Student: How does an antibody grip a small protein whose exposed aromatic rings lie among charged side chains? It has to cover the rings without stranding the charges away from water. Here the target is the major cold shock protein, and the binder is an antibody Fv.

Target: MTQGTVKWFNAEKGYGFISQDNGPDVFAHFSAIQSDGFKSLNEGDKVMFNIEEGQRGLQAVNITTLA

Starting design: VH: EVQLVESGGGLVQPGGSLRLSCAASGFTIGDDPMNWVRQAPGKGLEWVGEISHKNLRGTTHYAESVKGRFTISRDDSKNSLYLQMNSLKTEDTAVYYCAREGWEFPSGSYATPVLDPWGQGTTVTVSS VL: DIVMTQTPLSLSVTPGQPASISCKSSQSLVDKYGYTILNWVLQKPGQSPQRLIYEVSNRASGVPDRFSGSGSGTDFTLKISRVEAEDVGVYYCMQLYDPVTFGQGTKLEIK

Folding the sequences together gives this model.
Amino acid sequence: MTQGTVKWFNAEKGYGFISQDNGPDVFAHFSAIQSDGFKSLNEGDKVMFNIEEGQRGLQAVNITTLA
Amino acid sequence: EVQLVESGGGLVQPGGSLRLSCAASGFTIGDDPMNWVRQAPGKGLEWVGEISHKNLRGTTHYAESVKGRFTISRDDSKNSLYLQMNSLKTEDTAVYYCAREGWEFPSGSYATPVLDPWGQGTTVTVSS
Amino acid sequence: DIVMTQTPLSLSVTPGQPASISCKSSQSLVDKYGYTILNWVLQKPGQSPQRLIYEVSNRASGVPDRFSGSGSGTDFTLKISRVEAEDVGVYYCMQLYDPVTFGQGTKLEIK
């Protein structure tokens, strides 16, 4: 479980990137966001997530926003 | 392996209707925007329309040449994309492809859209 | 809509010789992050289109290094350093900025 900050998120495309303190930026797809409603992130949101190796690179999974 | 398979093409009279299907396997069709692209005999590729991912509830956009006559829809339970074509004209004769709008990572902080995969195409002929 | 203009529309090339295809867009394809949403696809005879180059200069998986893309803003080029028989087909530039549009295509043939 890793903490990061949303760098950017494009709701029209359904993806963006999360920055980490000690690591590369991580791709975030809307389907990985843990929410019952509209799945989106805002620049600057603090999030918790796990990192998995996807077919084309590192991807965030189980993304939750911190209150 | 990700795949798209179109079906439902055939011969139809001008003014008629036809419904094309695009079955997805290896990915969830509602997770990415989907596109229809067509190619008239001996001609180049022409974009027909798109449907957004499910988080945007499937908003659609169309080329002016088909707006008002064609409708794109998606059935998440069947993992399938559809193109309903009404009021068909002879200029609608083409091979119709579905294509997923996926992404690639040219750098660590950016993802760029690509069309991948493409289906094999299904042929629609509008003729008297 | 963004108009994509390719030149030439047809090429006939001796095997082993280079080929170059130009693509111009009616407006800049640079997004707000500075990345350019310009792709190239190849349609081999009897086949559906397949990816070749994404984001101006990045080769898709499995594409030989004799293919290279370059350009910026509105002017883009696809080069094949040494044409082989398997390279025949129609090459399209396309933009995914919004909505998707394609160039007219450039048919490459071996003479």

Tutor: We can examine that one change at a time. All structures and binding effects here come from computation, not from measurement in a laboratory. Each round is compared with the parent sequence, meaning the best design so far. Binder residues are marked VH or VL, and numbering runs sequentially along each chain instead of following an antibody scheme.

Student: Round 1 is VL Y33F, in CDR-L1. The tyrosine rests against target W8. What happens without its hydroxyl?

Tutor: The change is predicted to be harmless, but it brings no gain, so the parent sequence stays. Phenylalanine still lies against target W8, which suggests that the hydroxyl adds little.

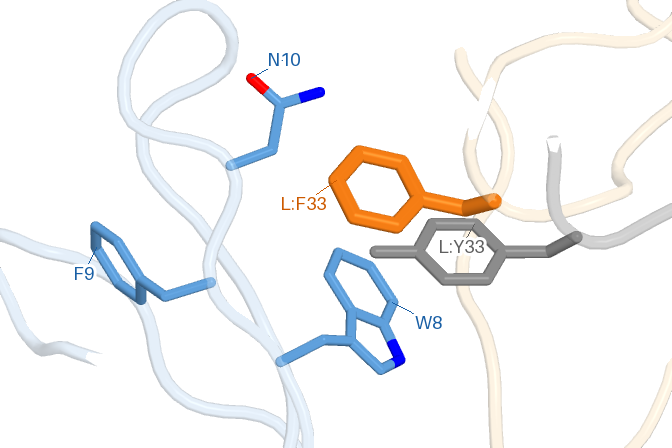
VL Y33F near target W8, F9 and N10, with the old side chain gray, the new one orange and target residues blue. Dashes in these pictures mark polar contacts in a single prediction; only those that persist from model to model count as bonds in the text.

Student: Round 2 is VH L56T, in CDR-H2, where leucine contacts target E12 and F38.

Tutor: Predicted affinity stays about level, and leucine is kept. Threonine only grazes target A11 and E12. VH S52 gains a hydrogen bond to the backbone of target E12, while VH S109 loses its contact with target K7 and its backbone hydrogen bond to target W8. Gains and losses may offset each other.

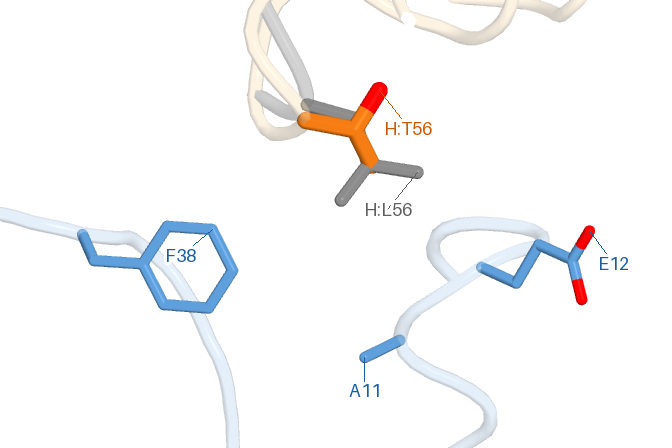
VH L56T beside target A11, E12 and F38.

Student: In round 3, VL Y33V removes the ring that meets target W8. Does that matter?

Tutor: It is predicted to be harmless, and the parent sequence stands. Valine makes no consistent contact with the target, so this ring seems to contribute little.

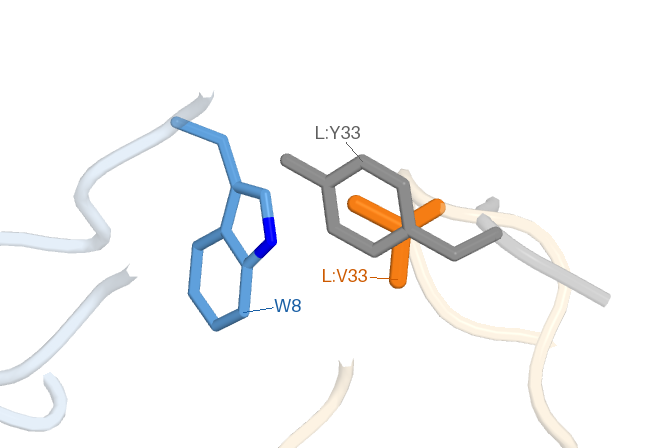
VL Y33V with target W8.

Student: Round 4 is VH D31S, in CDR-H1. The aspartate sits against target H29 and also has a backbone hydrogen bond to it.

Tutor: Binding is expected to be much the same, so aspartate stays. Serine gives up the packing but retains the backbone bond, which needs no particular side chain. Elsewhere, VH E101 and P113 settle against target K13, and VH S109 loses contact with target K7.

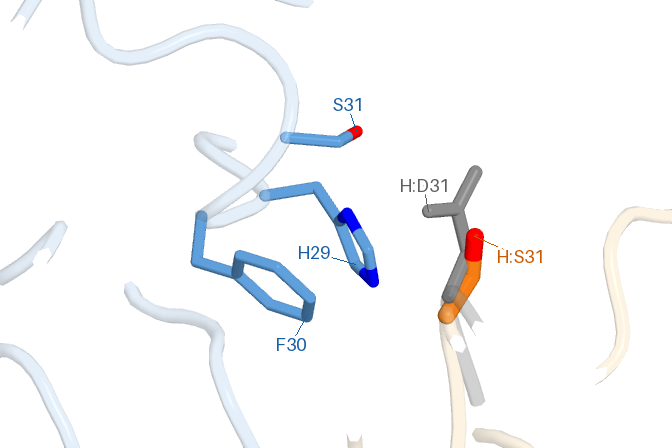
VH D31S near target H29, F30 and S31.

Student: What about VH H53L in round 5? This CDR-H2 histidine hydrogen-bonds to the backbone of target A11 and E12 and leans on target G14 and F30.

Tutor: Predicted affinity hardly moves, and the change is not carried forward. Leucine retains only the contact with target F30, while VH E101 gains packing against target K13. The histidine's hydrogen bonds may be worth little more than the bonds to water they replace.

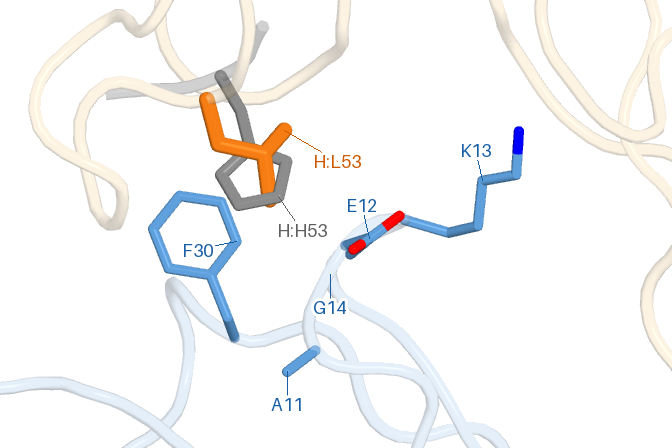
VH H53L among target A11, E12, K13, G14 and F30.

Student: Round 6 is VH W103Y, in CDR-H3. Tryptophan lies against target Y15, F27, H29 and R56, with a backbone hydrogen bond to that arginine.

Tutor: This is predicted to improve binding, and it enters the parent sequence. Tyrosine keeps the backbone bond and the packing with target Y15, F27 and R56, but loses H29. VH S109 also loses contact with target K7. The smaller ring may fit more comfortably, though the contacts alone do not explain the gain.

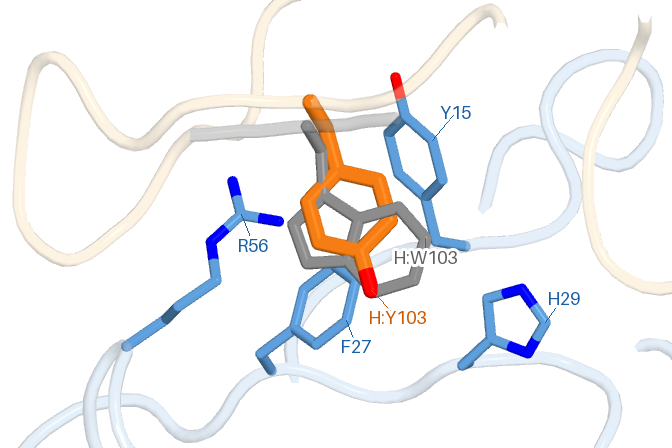
VH W103Y with target Y15, F27, H29 and R56.

Student: Round 7, VH L56N, puts an amide where leucine meets target E12 and F38.

Tutor: Predicted affinity falls, so leucine remains. Asparagine only brushes target E12 and loses F38. Losing hydrophobic contact may cost something, but threonine loses it too without a predicted penalty, perhaps because that variant gains a hydrogen bond nearby.

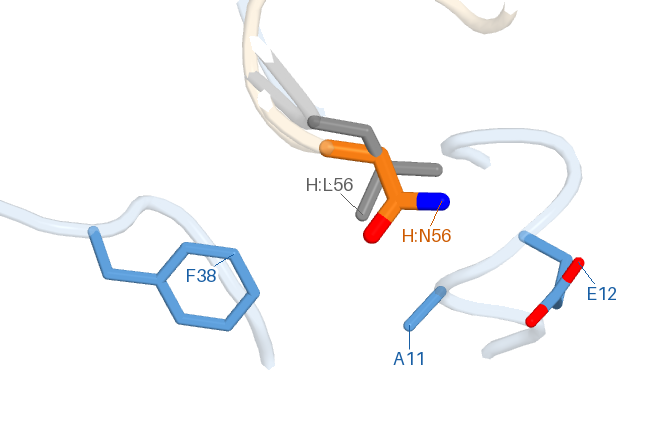
VH L56N beside target A11, E12 and F38.

Student: And a larger side chain in place of that leucine, next to target E12 and F38? Round 8 is VH L56Y.

Tutor: That variant is expected to be a weaker binder and is set aside. Tyrosine lies against target A11 and E12 but misses F38. Its extra bulk apparently does not replace leucine's fit.

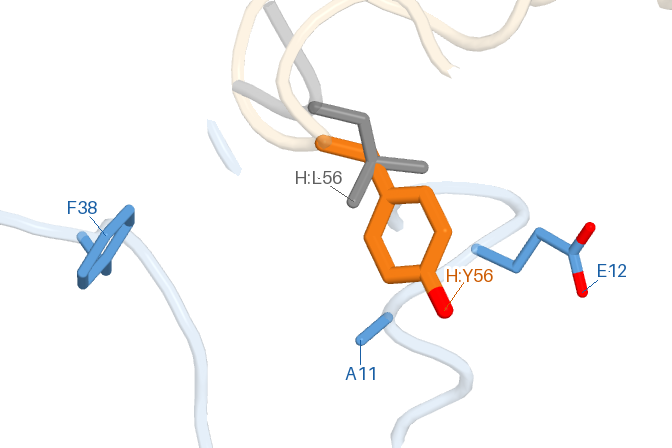
VH L56Y beside target A11, E12 and F38.

Student: Round 9 is VH Y110Q. This CDR-H3 tyrosine has only glancing contact with target W8 and F17.

Tutor: The change is predicted to be harmful, and tyrosine stays. Glutamine and VH A111 both gain packing against target F17, and VL L96 gains a backbone hydrogen bond to target K13. However, VH S109 loses its hydrogen bonds to target W8 and D25, along with its packing on D25. The tyrosine may help hold its neighbor in position.

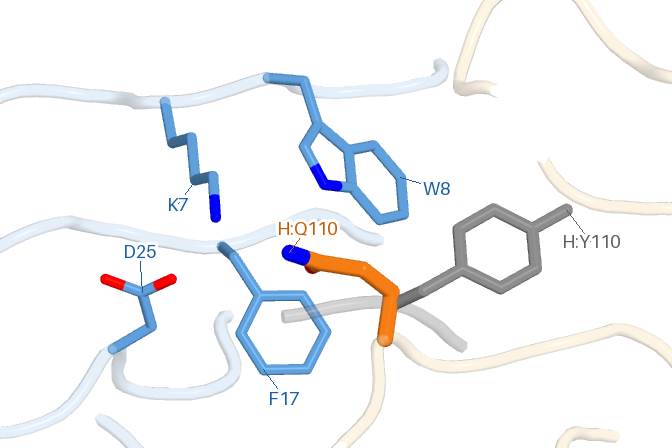
VH Y110Q near target K7, W8, F17 and D25.

Student: In round 10, VH E101L replaces a CDR-H3 glutamate that forms a salt bridge with target K13.

Tutor: It is predicted to impair binding, so the parent sequence is unchanged. Leucine rests against target K13, and VH H53 loses a contact with that lysine. Nonpolar packing seems a poor substitute for the charge pair.

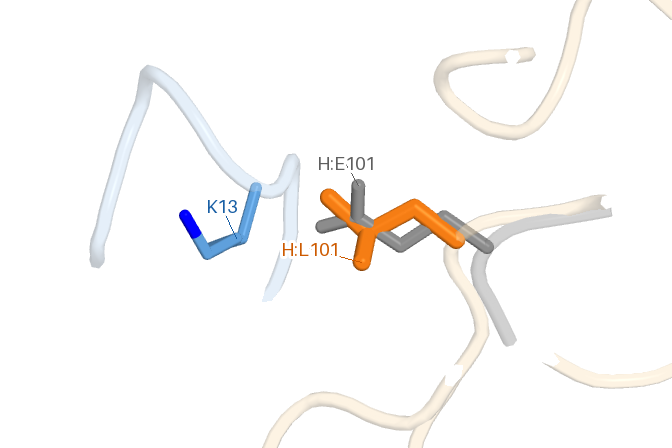
VH E101L with target K13.

Student: Round 11 is VH A111E, also in CDR-H3. The alanine sits against target Y15 and F27. How does glutamate fare?

Tutor: Predicted affinity falls sharply, and alanine is retained. The model gives no reliable placement for this variant, so new contacts cannot be described. A plausible reason is that a long, charged side chain can neither fit nor stay hydrated where a methyl group meets aromatic rings.

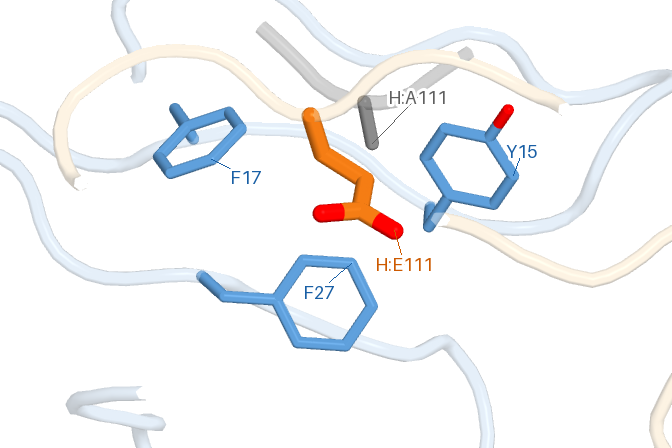
VH A111E near target Y15, F17 and F27.

Student: Round 12 is VH P113L. This CDR-H3 proline lightly touches target K13 and Y15.

Tutor: The variant is expected to be a weaker binder, so proline stays. Leucine actually packs more fully against both residues, so the contacts do not account for the result. Proline's restraint on the loop backbone may matter more.

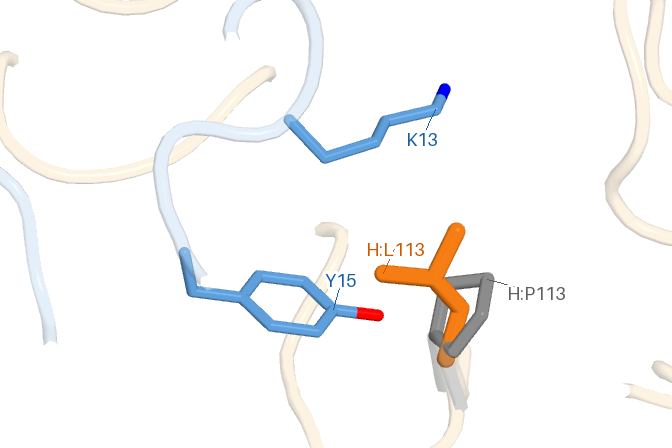
VH P113L with target K13 and Y15.

Student: Round 13, VH P33I, replaces a CDR-H1 proline that has no lasting contact with the target.

Tutor: This change is predicted to be helpful and joins VH W103Y in the parent sequence. Isoleucine reaches target K13, while VH H53 loses its contact there. The branched side chain probably covers the hydrocarbon stretch of the lysine, although a freer backbone could also contribute.

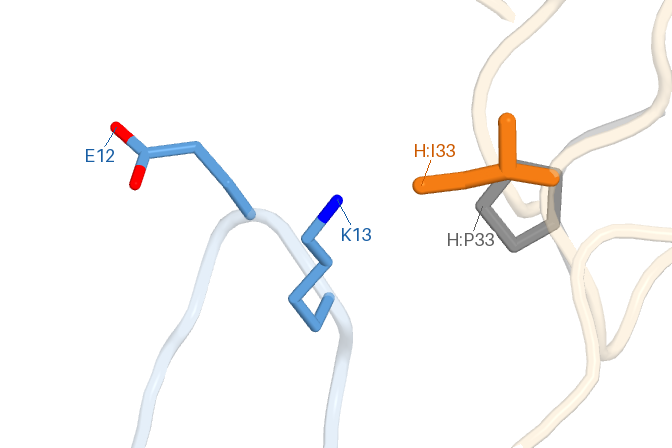
VH P33I near target E12 and K13.

Student: Round 14 is VH F105H, in CDR-H3. The phenylalanine lies against target F17 and F27. What does a different ring do?

Tutor: It is predicted to impair binding severely and is dropped. Histidine still meets both rings, adds target R56 and G57, and hydrogen-bonds to the backbone of that arginine. VH Y103 picks up target H29 and VL Y33 picks up target N10, while VH Y110 loses target W8. The added contacts do not explain such a loss. Probably a polar ring is costlier to strip of water and suits this hydrophobic patch less well.

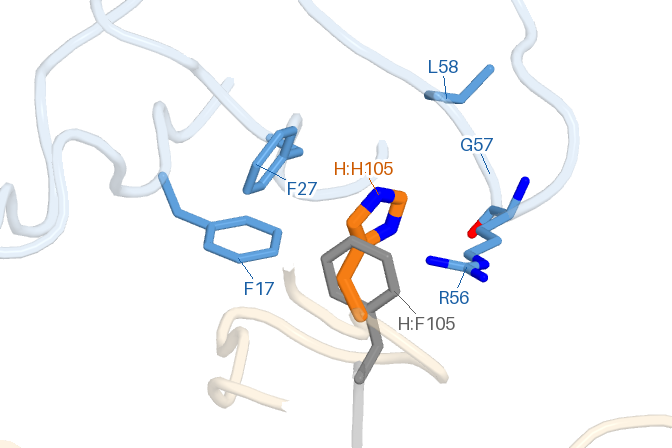
VH F105H among target F17, F27, R56, G57 and L58.

Student: Round 15 is VH F105D, exchanging the same phenylalanine on target F17 and F27 for an acid.

Tutor: Predicted affinity falls, and phenylalanine is kept. Aspartate merely skims target F17, likely leaving the aromatic patch poorly covered. Both replacements point toward a nonpolar side chain here.

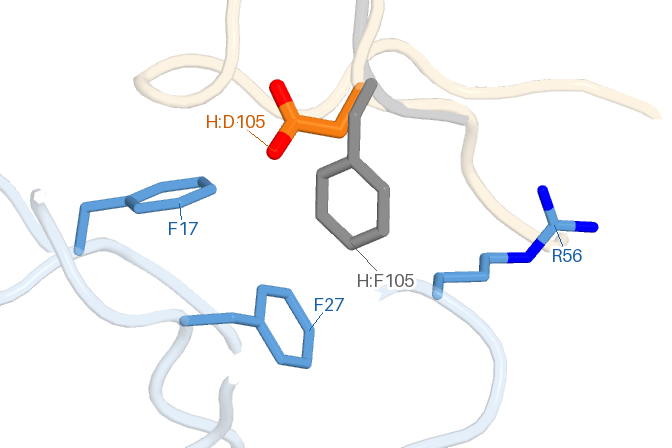
VH F105D near target F17, F27 and R56.

Student: Round 16 repeats VL Y33F, now alongside VH P33I/W103Y. The VL tyrosine still contacts target W8.

Tutor: Once more it is predicted to be harmless without being helpful, so tyrosine remains. Phenylalanine preserves the contact with target W8, and VH Y103 loses its packing against target R56. The hydroxyl appears dispensable in this background too.

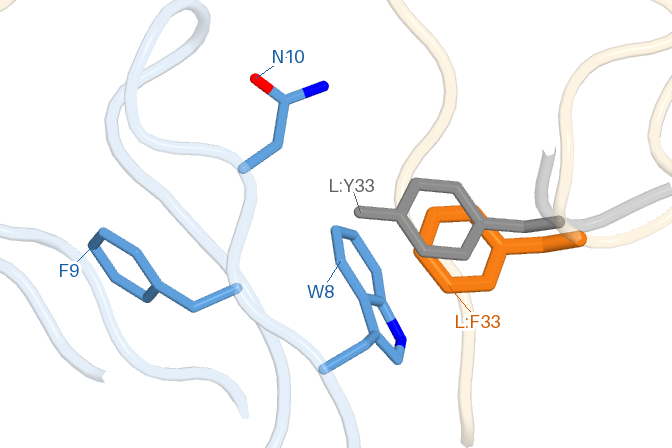
VL Y33F with target W8, F9 and N10.

Student: Round 17 is VH G108P. This CDR-H3 glycine only just reaches target F17 and D25.

Tutor: Predicted affinity rises, and the change is carried forward. Proline touches the same residues just as faintly, while VH P113 gains packing against target K13. Direct contact explains little. Replacing flexible glycine with proline may favor the loop's bound shape.

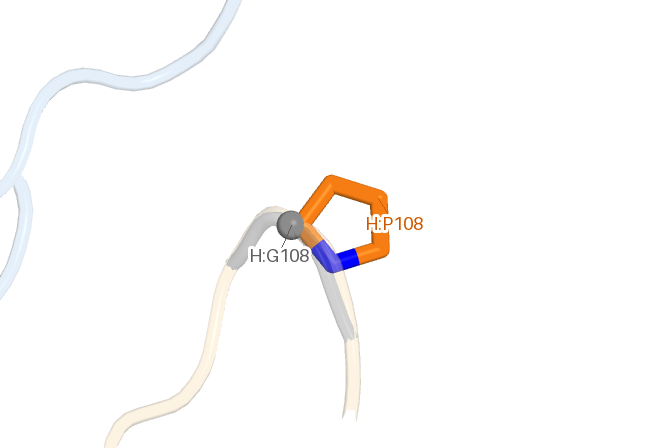
VH G108P, with no target residue close enough to be drawn.

Student: Which design comes out best overall?

Tutor: The one with VH P33I/W103Y/G108P and an unchanged VL. It is expected to be a far stronger binder than the start, although confidence in its modelled interface is moderate.

Final design: VH: EVQLVESGGGLVQPGGSLRLSCAASGFTIGDDIMNWVRQAPGKGLEWVGEISHKNLRGTTHYAESVKGRFTISRDDSKNSLYLQMNSLKTEDTAVYYCAREGYEFPSPSYATPVLDPWGQGTTVTVSS VL: DIVMTQTPLSLSVTPGQPASISCKSSQSLVDKYGYTILNWVLQKPGQSPQRLIYEVSNRASGVPDRFSGSGSGTDFTLKISRVEAEDVGVYYCMQLYDPVTFGQGTKLEIK

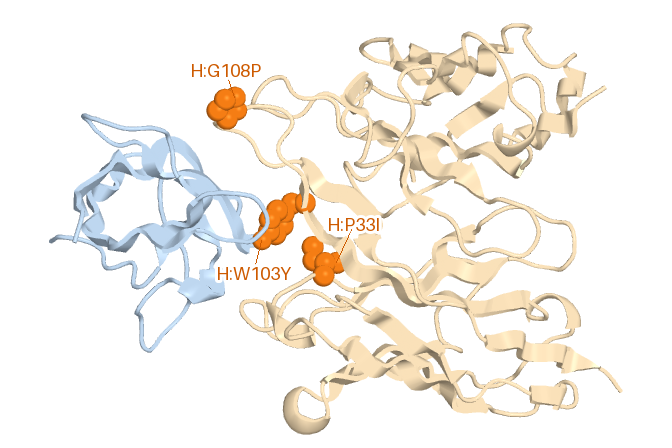
The whole final complex, with the target pale blue, the binder pale orange and the side chains of VH P33I/W103Y/G108P as orange spheres.

Student: So what does this target want from a binder?

Tutor: The predictions favor a CDR-H3 that covers target Y15, F17 and F27 with uncharged side chains of suitable size: tyrosine over tryptophan at VH 103, phenylalanine at VH 105 and a small alanine at VH 111. Around target K13 they favor both a charge partner, VH E101, and a hydrophobic neighbor, VH I33.

They also favor prolines at VH 108 and 113 and tyrosine at VH 110, possibly for shaping the loop in which VH S109 hydrogen-bonds to target K7, W8 and D25. In CDR-H2, VH 53 to 56 together cover target F30 and F38, with leucine or threonine preferred to asparagine or tyrosine at VH 56. VH 31, VH 53 and VL 33 tolerate the replacements tried.

Above all, the predictions argue against glutamate at VH 111 and polar or charged side chains at VH 105. They also discourage giving up the salt bridge to target K13, or judging a change simply by how much more of the target it touches.